The starting design was a 69-residue minibinder of three helices, set against a surface antigen domain-containing protein from Pseudomonadota. The target sequence may represent just one domain of that protein.

Target: MRAVEFATIAAIVMVSIAPSAYSQALGFMDYSPIAYYTTEDNRIADEAGLDALDNYADMTVRKWSNPATGASGTITPLETYSNEAGHTCRKARAIDRTTSPPLQGQFTFHLCKDPEKGWQFVKKK

Starting binder: QSYYRTQASLFLFETVDQIVRANGGDPDLQDRLIDIVFAVMERSKGDDPEDIRRRREEFARRVEAELAQ

Modelled complex:
């Protein structure tokens, strides 16, 4: 059956159908510094993030680093507001860095503090 | 959901920012891609490598469909 041979040709055709959109999303995810963080890097960053969300005033930078790996970053609360349920919500900026490979990323996100579940990602207010 | 699991999903938000910047900073595109992040996180909530890989692949698939419109 030439289905195997046609599947090979079809795979090439399918790659040419959508390679740019698929490659763009995967490319960005592969070049994120977060993709290179170790479990310890993530633990340090999560501790810094929770500390920033709970304790830092808006526009105050919370730094973190892991000297063992060269990973580092910041979390900065930018805005504090309340949702309709009366929960505290914050917009925050993360900057993430690695040294090997040398990468940097920046993004913003929103969280609201649920009384039972803690800080939860939410969409913009 | 704990912040630790939140960190394991932050790459999705970062990726949205990069795609939107590459596409002119369109706020409507940003909103649509953020909807995909939340849909992906709802379907995959684990933080082990297999769950993260499935989340990455599902996100890429949905973004591809969105950008083709």
């Amino acid at each position: 059956m030439r289905a195997v041979e046609f599947a090979t040709i079809a795979a090439i055709v399918m790659v040419s159908i959508a390679p740019s959109a698929y490659s763009q999303a995967l490319g960005f995810m592969d070049y994120s510094p977060i993709a290179y963080y170790t479990t310890e890097d993530n633990r340090i960053a999560d501790e810094a993030g929770l500390d920033a969300l709970d304790n830092y005033a808006d526009m105050t930078v919370r730094k973190w680093s892991n000297p063992a790996t060269g990973a580092s970053g910041t979390i900065t609360p930018l805005e504090t507001y309340s949702n309709e349920a009366g929960h505290t919500c914050r917009k925050a900026r993360a900057i993430d860095r690695t040294t090997s490979p040398p990468l940097q990323g920046q993004f913003t996100f929103h969280l609201c503090k649920d009384p039972e579940k803690g800080w939860q990602f939410v969409k913009k207010k | 959901q704990s912040y630790y699991r939140t960190q394991a999903s932050l790459f999705l938000f970062e990726t949205v920012d990069q795609i939107v910047r590459a596409n002119g900073g369109d706020p409507d595109l940003q909103d649509r891609l953020i909807d995909i992040v939340f849909a992906v996180m709802e379907r995959s909530k684990g933080d082990d490598p297999e769950d993260i890989r499935r989340r990455r692949e599902e996100f890429a698939r949905r973004v591809e469909a969105e950008l083709a419109q």

The binder's first helix lay across the target's strand residues Phe107 and Phe121 and its helical residues Phe28, Met29 and Ile34. The second helix met target residues Phe121 to Lys123, the third leaned on target Ala25, Leu26 and Met29, and the N-terminal loop reached the target helix bearing Asp46.

Structures and effects alike came from computing and comparing predicted interfaces, not from measurement. Each design was made by mutating the best binder so far, the template, and was judged against it.

## Design 1

The paired p.Gln7Leu and p.Phe38Val substitutions reduced predicted affinity for the target. On the first helix, Leu7 left target Asn42 and Asp46 for the hydrophobic Ile34 and Phe107. On the second, Phe38 had covered target Phe121, Val122 and Lys123, whereas Val38 found no lasting contact. Valine was probably too short, although either mutation could have caused the loss.

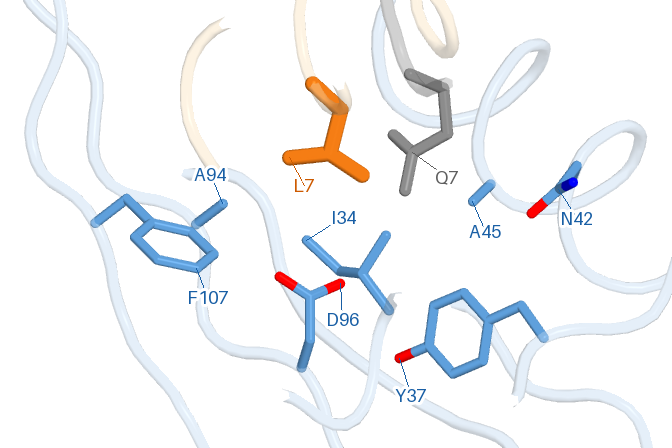
The p.Gln7Leu mutation, with the old side chain gray, the new one orange and target residues, including Ile34, Asn42 and Phe107, blue. These views use one predicted model apiece and draw its polar contacts as dashes; the description keeps to bonds found in a majority of the models.

## Design 2

The change to p.Tyr3Gln and p.Phe38Trp left the modelled hold neither tighter nor looser. Binder Tyr3 had rested against target Asp46, Gly49, Leu50, Leu53 and Leu111, and glutamine let go of that patch. Trp38 kept the partners of Phe38, as another aromatic ring might. Either the tyrosine mattered less than its contacts suggested, or the tryptophan made up for it.

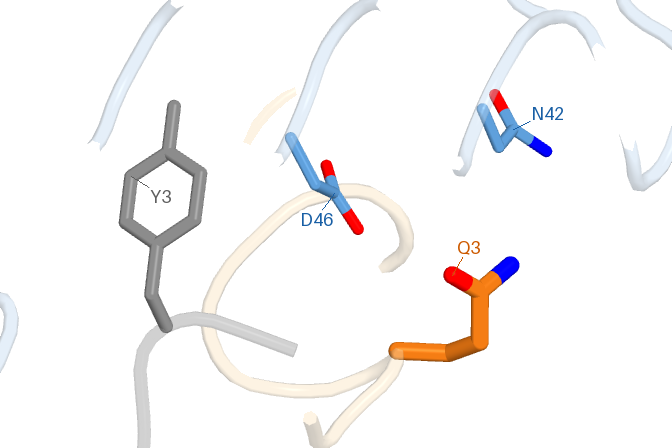
The p.Tyr3Gln mutation near target Asn42 and Asp46, with the old binder laid onto the new pose.

## Design 3

With p.Thr15Leu and p.Phe59Glu installed, the binder was predicted to be far inferior. Both original residues had touched target Met29, from the first and third helices respectively. The mutant could not be placed reliably, so its contacts offered no explanation. Putting a carboxylate on a hydrophobic surface was a plausible cost, as was crowding by leucine.

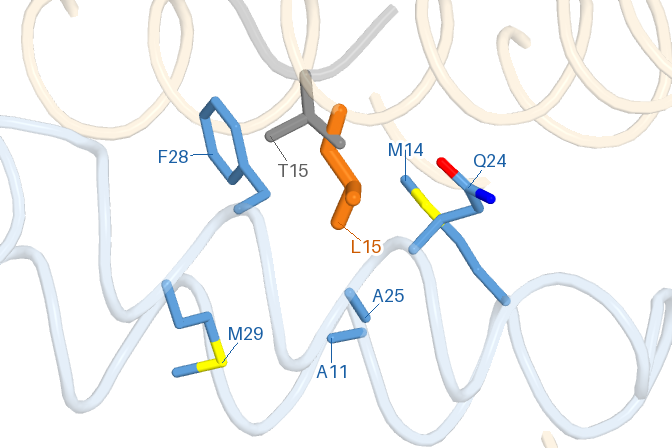
The p.Thr15Leu mutation with target Gln24, Ala25, Phe28 and Met29.

## Design 4

The p.Arg56Lys substitution was essentially neutral with respect to computed affinity. Lysine, on the third helix, still lay against target Met29 but lost arginine's salt bridge to target Asp30. That bridge apparently contributed little, as is common when water competes for both charges.

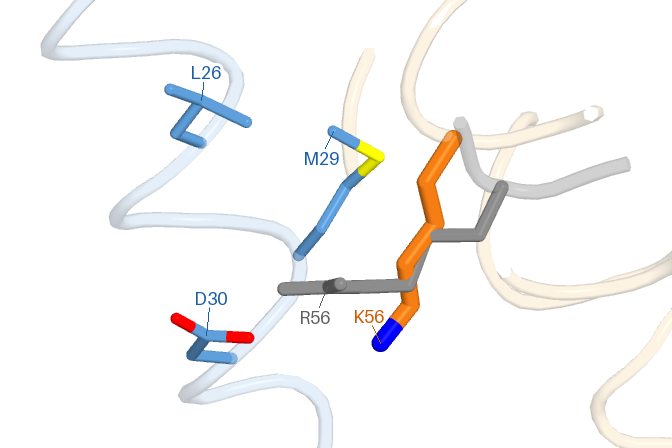
The p.Arg56Lys mutation beside target Leu26, Met29 and Asp30.

## Design 5

Introducing p.Asp17Asn and p.Gln18Asp left the predicted grip about the same. Asn17 exchanged packing against target Phe107 for a hydrogen bond to the backbone of target Gln106, while Asp18 stayed on target Phe28. In the binder's loop, Tyr4 took over part of the patch held by Tyr3. These looked like even trades, and the starting design remained the template.

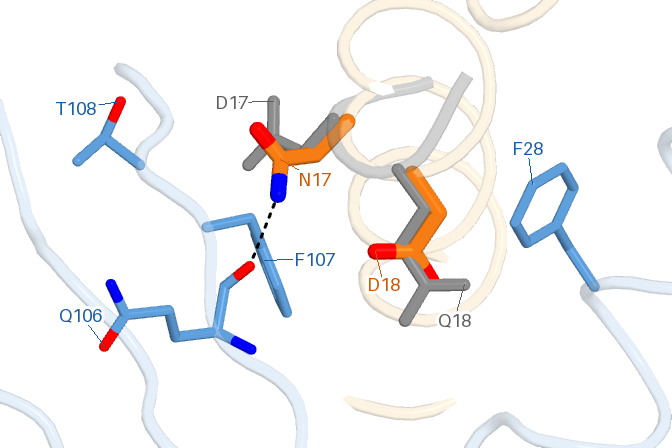
The p.Asp17Asn and p.Gln18Asp mutations with target Phe28, Gln106, Phe107 and Thr108.

## Design 6

Carrying p.Tyr4Glu and p.Asp17Glu, the design was predicted to be a superior binder. Glu17, a methylene longer than aspartate, stayed on target Phe107 while reaching a salt bridge with target Arg93 and a hydrogen bond to the backbone of target Thr108. Glu4 only grazed target Asp46, where Tyr4 had packed and made a backbone hydrogen bond. The contacts pointed to Glu17, but its effect was not isolated. Both mutations entered the template.

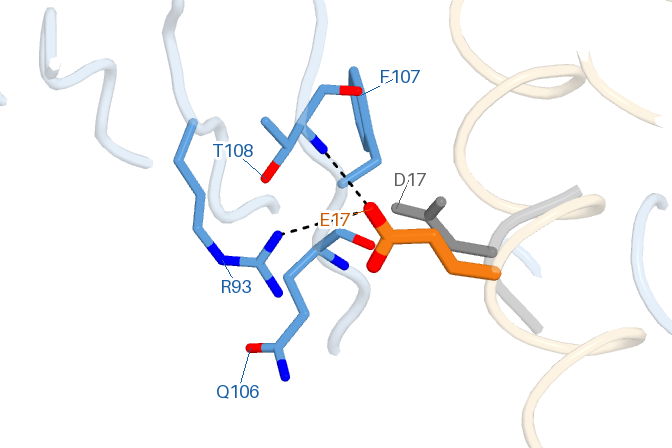
The p.Asp17Glu mutation with target Arg93, Gln106, Phe107 and Thr108.

## Design 7

The p.Glu14Asp substitution enhanced predicted affinity and was carried forward. In the middle of the first helix, Asp14 kept the hydrogen bond to target Ser32 and the contact with target Phe107, but no longer pressed on target Ser32 and Gly105. Binder Gln7 gained a hydrogen bond to target Asp46, and binder Ser9 met target Phe121, so the shorter side chain may have let the helix settle better. Binder Glu17 lost its new polar contacts, which suggested that they were dispensable.

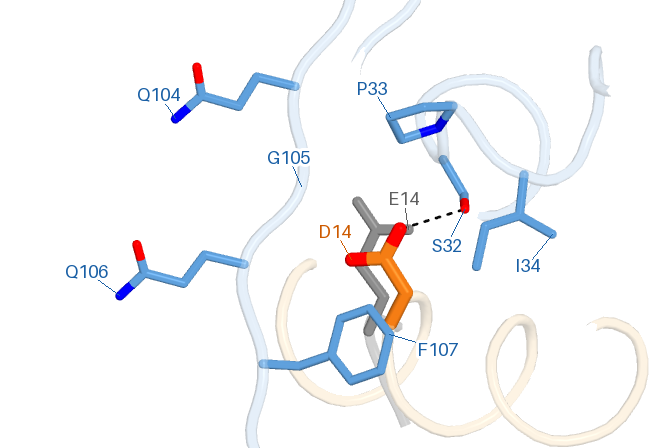
The p.Glu14Asp mutation among target Ser32, Ile34, Gly105 and Phe107.

## Design 8

The change to p.Phe13Trp and p.Asp35Glu made the modelled hold much looser. Trp13 still met target Phe107, Phe109 and Phe121, and Glu35 retained the salt bridge to target Lys123, so local contacts did not explain the drop. Nearby, binder Gln7 lost its hydrogen bond to target Asp46, and binder Ser9 and Leu10 left target Phe121 and Phe109 respectively. The bulkier indole may have displaced the helix, though Glu35 could not be excluded.

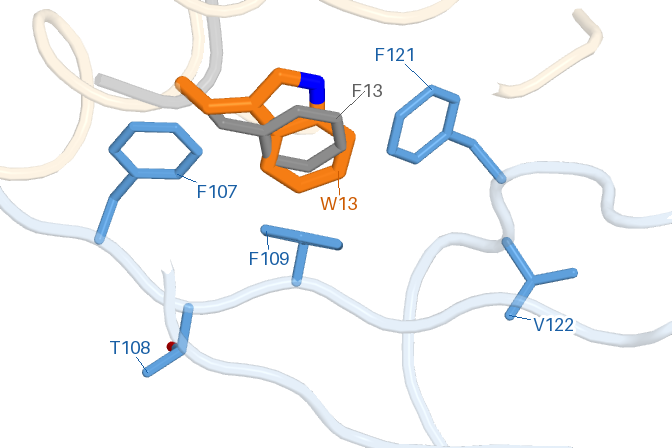
The p.Phe13Trp mutation against target Phe107, Phe109 and Phe121.

## Design 9

With p.Leu10Ser in place, the binder was expected to be inferior. Leu10 had sat against the target's aromatic cluster of Phe107, Phe109 and Phe121, whereas serine merely brushed target Ile34, Phe107 and Phe121. Since this mutation came alone, it argued that the position needed hydrophobic bulk, which a small hydroxyl side chain could not supply.

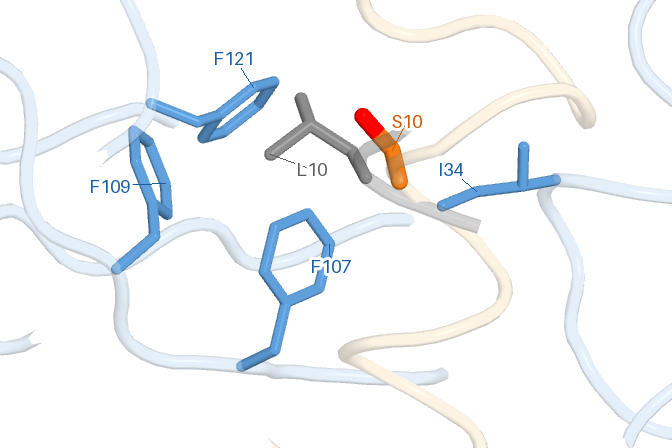
The p.Leu10Ser mutation with target Ile34, Phe107, Phe109 and Phe121.

## Design 10

Together, the p.Thr6Gly and p.Glu64Asp substitutions enhanced computed affinity. Thr6 had hardly engaged the target, but Gly6 made a backbone hydrogen bond to target Asp46, perhaps because losing the side chain allowed a closer approach. On the third helix, Glu64 had bonded to the target backbone at Tyr22 and Ala25. Asp64 instead bonded to target Ser23 and the backbone of Gln24 and Ala25, at the start of a helix, where free amide groups suit a carboxylate. Both mutations joined the template, their shares unresolved.

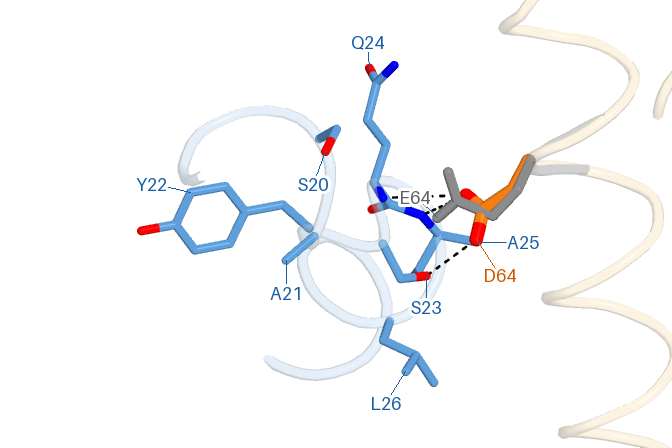
The p.Glu64Asp mutation beside target Tyr22, Ser23, Gln24 and Ala25.

## Design 11

Introducing p.Phe11Leu and p.Phe13Leu neither tightened nor loosened the predicted hold appreciably. Leu11 retained target Met29, Ile34 and Ala35 but lost Ser32, and Leu13 retained target Phe107 and Phe121 but lost Phe109. An aliphatic side chain seemed able to do the rings' work at these first-helix positions. The template kept its phenylalanines.

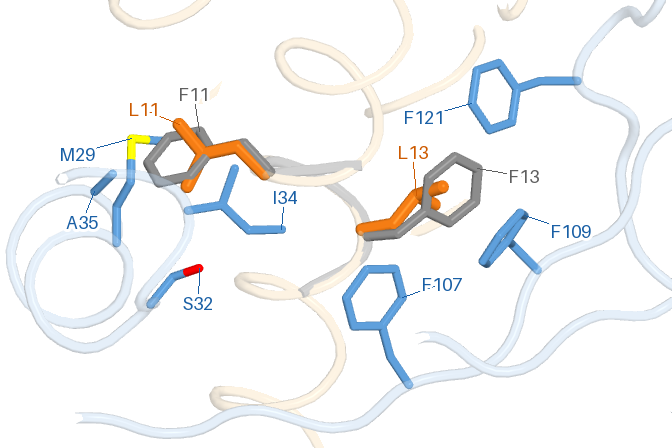
The p.Phe11Leu and p.Phe13Leu mutations with target Met29, Ile34, Phe107 and Phe121.

## Design 12

With p.Glu4Met and p.Ile19Trp installed, the design was modelled as a far inferior binder. Met4, like the glutamate, only skimmed target Asp46 and Leu50. Ile19 had rested on target Phe28, and tryptophan spread onto target Gln24 and Ala25 as well, while binder Asp64 lost its bond to the Gln24 backbone. Crowding at that helix end was a reasonable suspect, although the methionine was not tested separately.

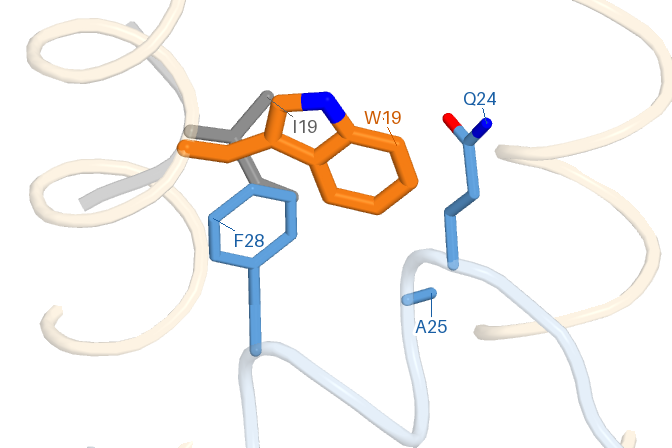
The p.Ile19Trp mutation against target Gln24, Ala25 and Phe28.

## Design 13

The p.Ser2Ala and p.Arg5Gln substitutions were about neutral for predicted affinity. Before and after, position 2 made only glancing contact around target Trp119 to Phe121, as did position 5 with target Asp46. These loop side chains seemed peripheral, even though arginine had offered a positive charge near an aspartate.

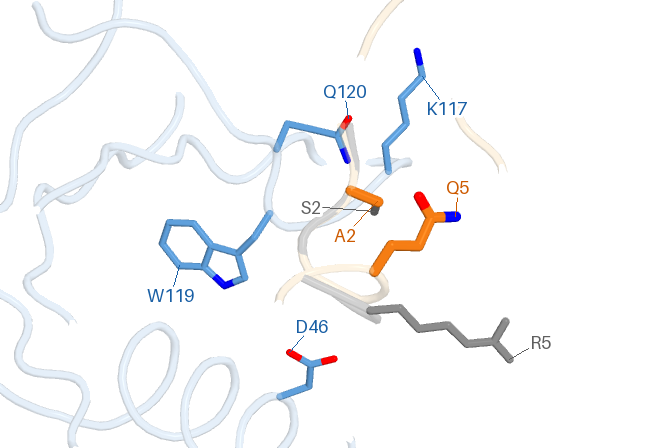
The p.Ser2Ala and p.Arg5Gln mutations with target Asp46, Lys117, Trp119 and Gln120.

## Design 14

The change to p.Phe38Ile and p.Leu67Glu left the computed hold far looser. Phe38 had lain along target Phe121 to Lys123, and Leu67, near the end of the third helix, against target Gln24. No trustworthy pose emerged, so the new contacts could not be read. Loss of the ring at position 38 echoed the valine design, but the added charge could also have mattered.

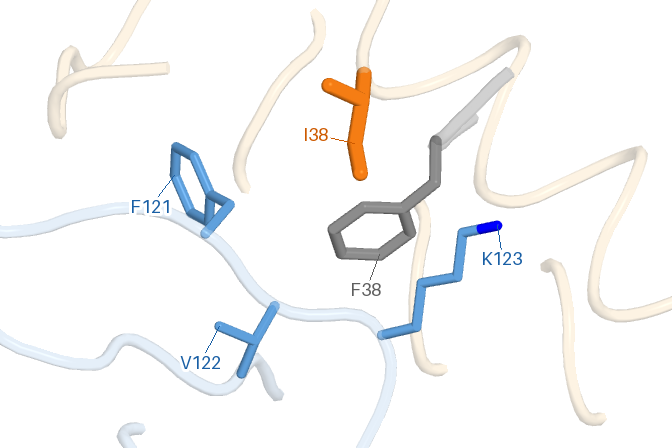
The p.Phe38Ile mutation with target Phe121, Val122 and Lys123.

## Design 15

Bearing p.Phe38Asp alone, the binder was predicted to be inferior. The short, charged aspartate made no persistent contact with the target, even with Lys123 available as a partner. This isolated position 38 and, taken with the valine, isoleucine and tryptophan designs, suggested that this stretch of the target preferred a broad aromatic face.

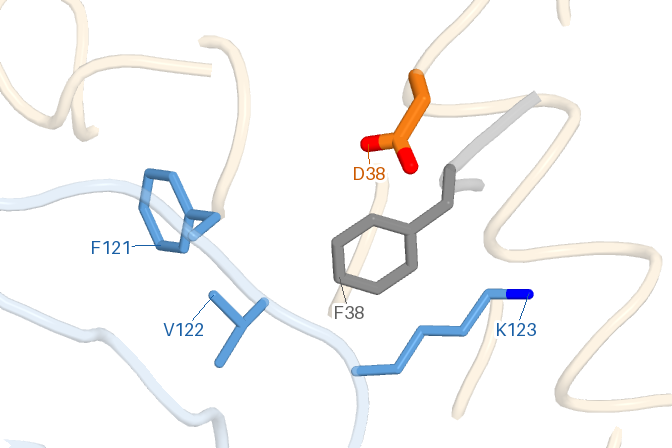
The p.Phe38Asp mutation with target Phe121, Val122 and Lys123.

## Design 16

The p.Ser9Ala substitution had no clear effect on modelled affinity. Alanine sat against target Phe121 as serine had, so the hydroxyl appeared unnecessary. Backbone hydrogen bonds from binder Gln1 and Tyr3 to target Phe121 and Trp119 disappeared without evident cost.

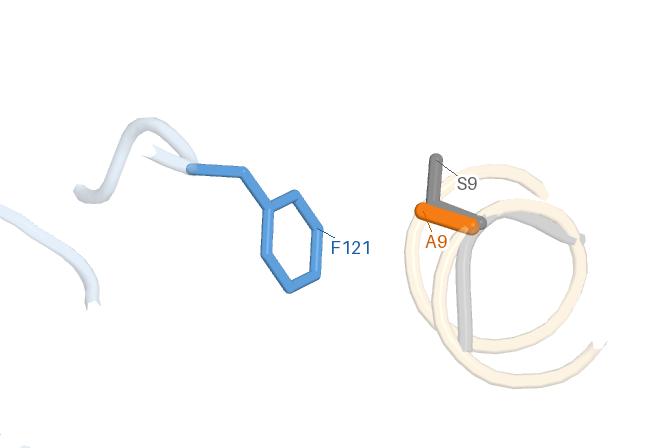
The p.Ser9Ala mutation beside target Phe121.

## Design 17

Introducing p.Asp14Asn and p.Ala60Tyr loosened the predicted grip greatly. Asn14 lacked the charge but preserved the hydrogen bond to target Ser32 and the contact with target Phe107. Ala60 had touched target Leu26, and tyrosine extended to Ala25 and Met29 too, while the binder's distant N-terminal loop rearranged. The large ring may have wedged the third helix against the target, but the lost charge was also a candidate.

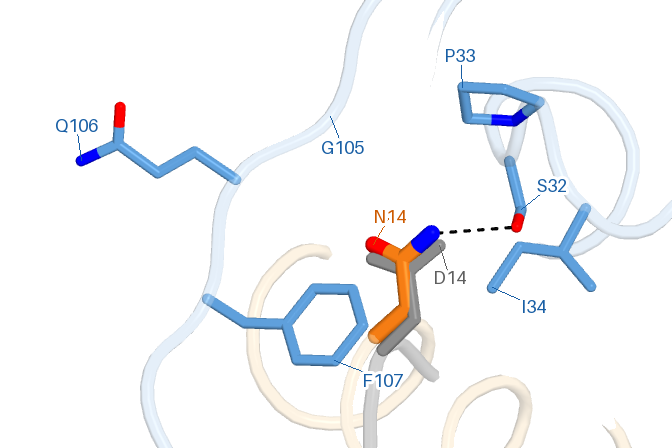
The p.Asp14Asn mutation among target Ser32, Ile34, Gly105 and Phe107.

## Design 18

With p.Glu4Lys and p.Asp14Arg installed, the binder was expected to be far inferior. Lys4 scarcely reached target Asp46. Arg14 stayed on target Phe107 and formed a salt bridge with target Asp96, but gave up the hydrogen bond to target Ser32. A long side chain probably fitted poorly where aspartate had outdone glutamate, although either charge reversal could have contributed.

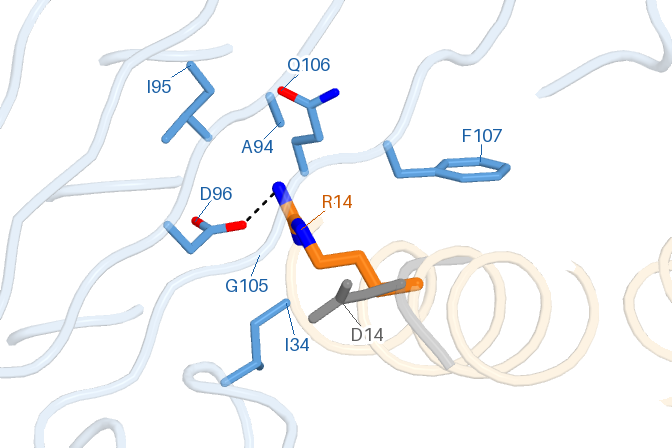
The p.Asp14Arg mutation with target Ile34, Asp96 and Phe107.

## The final design

The overall best was design 10, which carried p.Tyr4Glu, p.Thr6Gly, p.Glu14Asp, p.Asp17Glu and p.Glu64Asp. It was predicted to bind far better than the starting design, and its interface was modelled with confidence.

Final binder: QSYERGQASLFLFDTVEQIVRANGGDPDLQDRLIDIVFAVMERSKGDDPEDIRRRREEFARRVDAELAQ

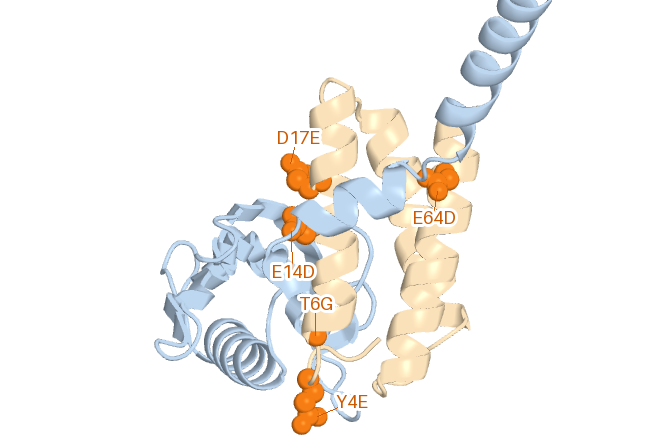
The final complex, with the target pale blue, the binder pale orange and the side chains that differ from the start as orange spheres.

The predictions favored a hydrophobic center over the target's Phe107, Phe109 and Phe121. The firmest evidence was for leucine at binder position 10 and an aromatic ring at 38. Positions 11 and 13 accepted phenylalanine or leucine, and position 9 serine or alanine. Binder Thr15 and Phe59, against target Met29, were best left alone, though they were only tested together.

Around that center, the predictions favored compact, well-placed hydrogen-bonding groups, most clearly binder Asp14 facing target Ser32. Binder Asp64 at the start of the target's Gln24 helix, Gly6 beside target Asp46 and Glu17 over target Phe107 were supported only as members of pairs. Binder positions 2, 5 and 56 tolerated the modest changes tried.

The predictions argued against small polar residues at binder positions 10 and 38. With the caution due to paired mutations, they also disfavored valine or isoleucine at 38, asparagine or arginine at 14, tryptophan at 13 or 19, and tyrosine at 60. Several of those side chains added contacts in designs that fared far worse, so fitting the available space appeared to matter more than touching more of the target.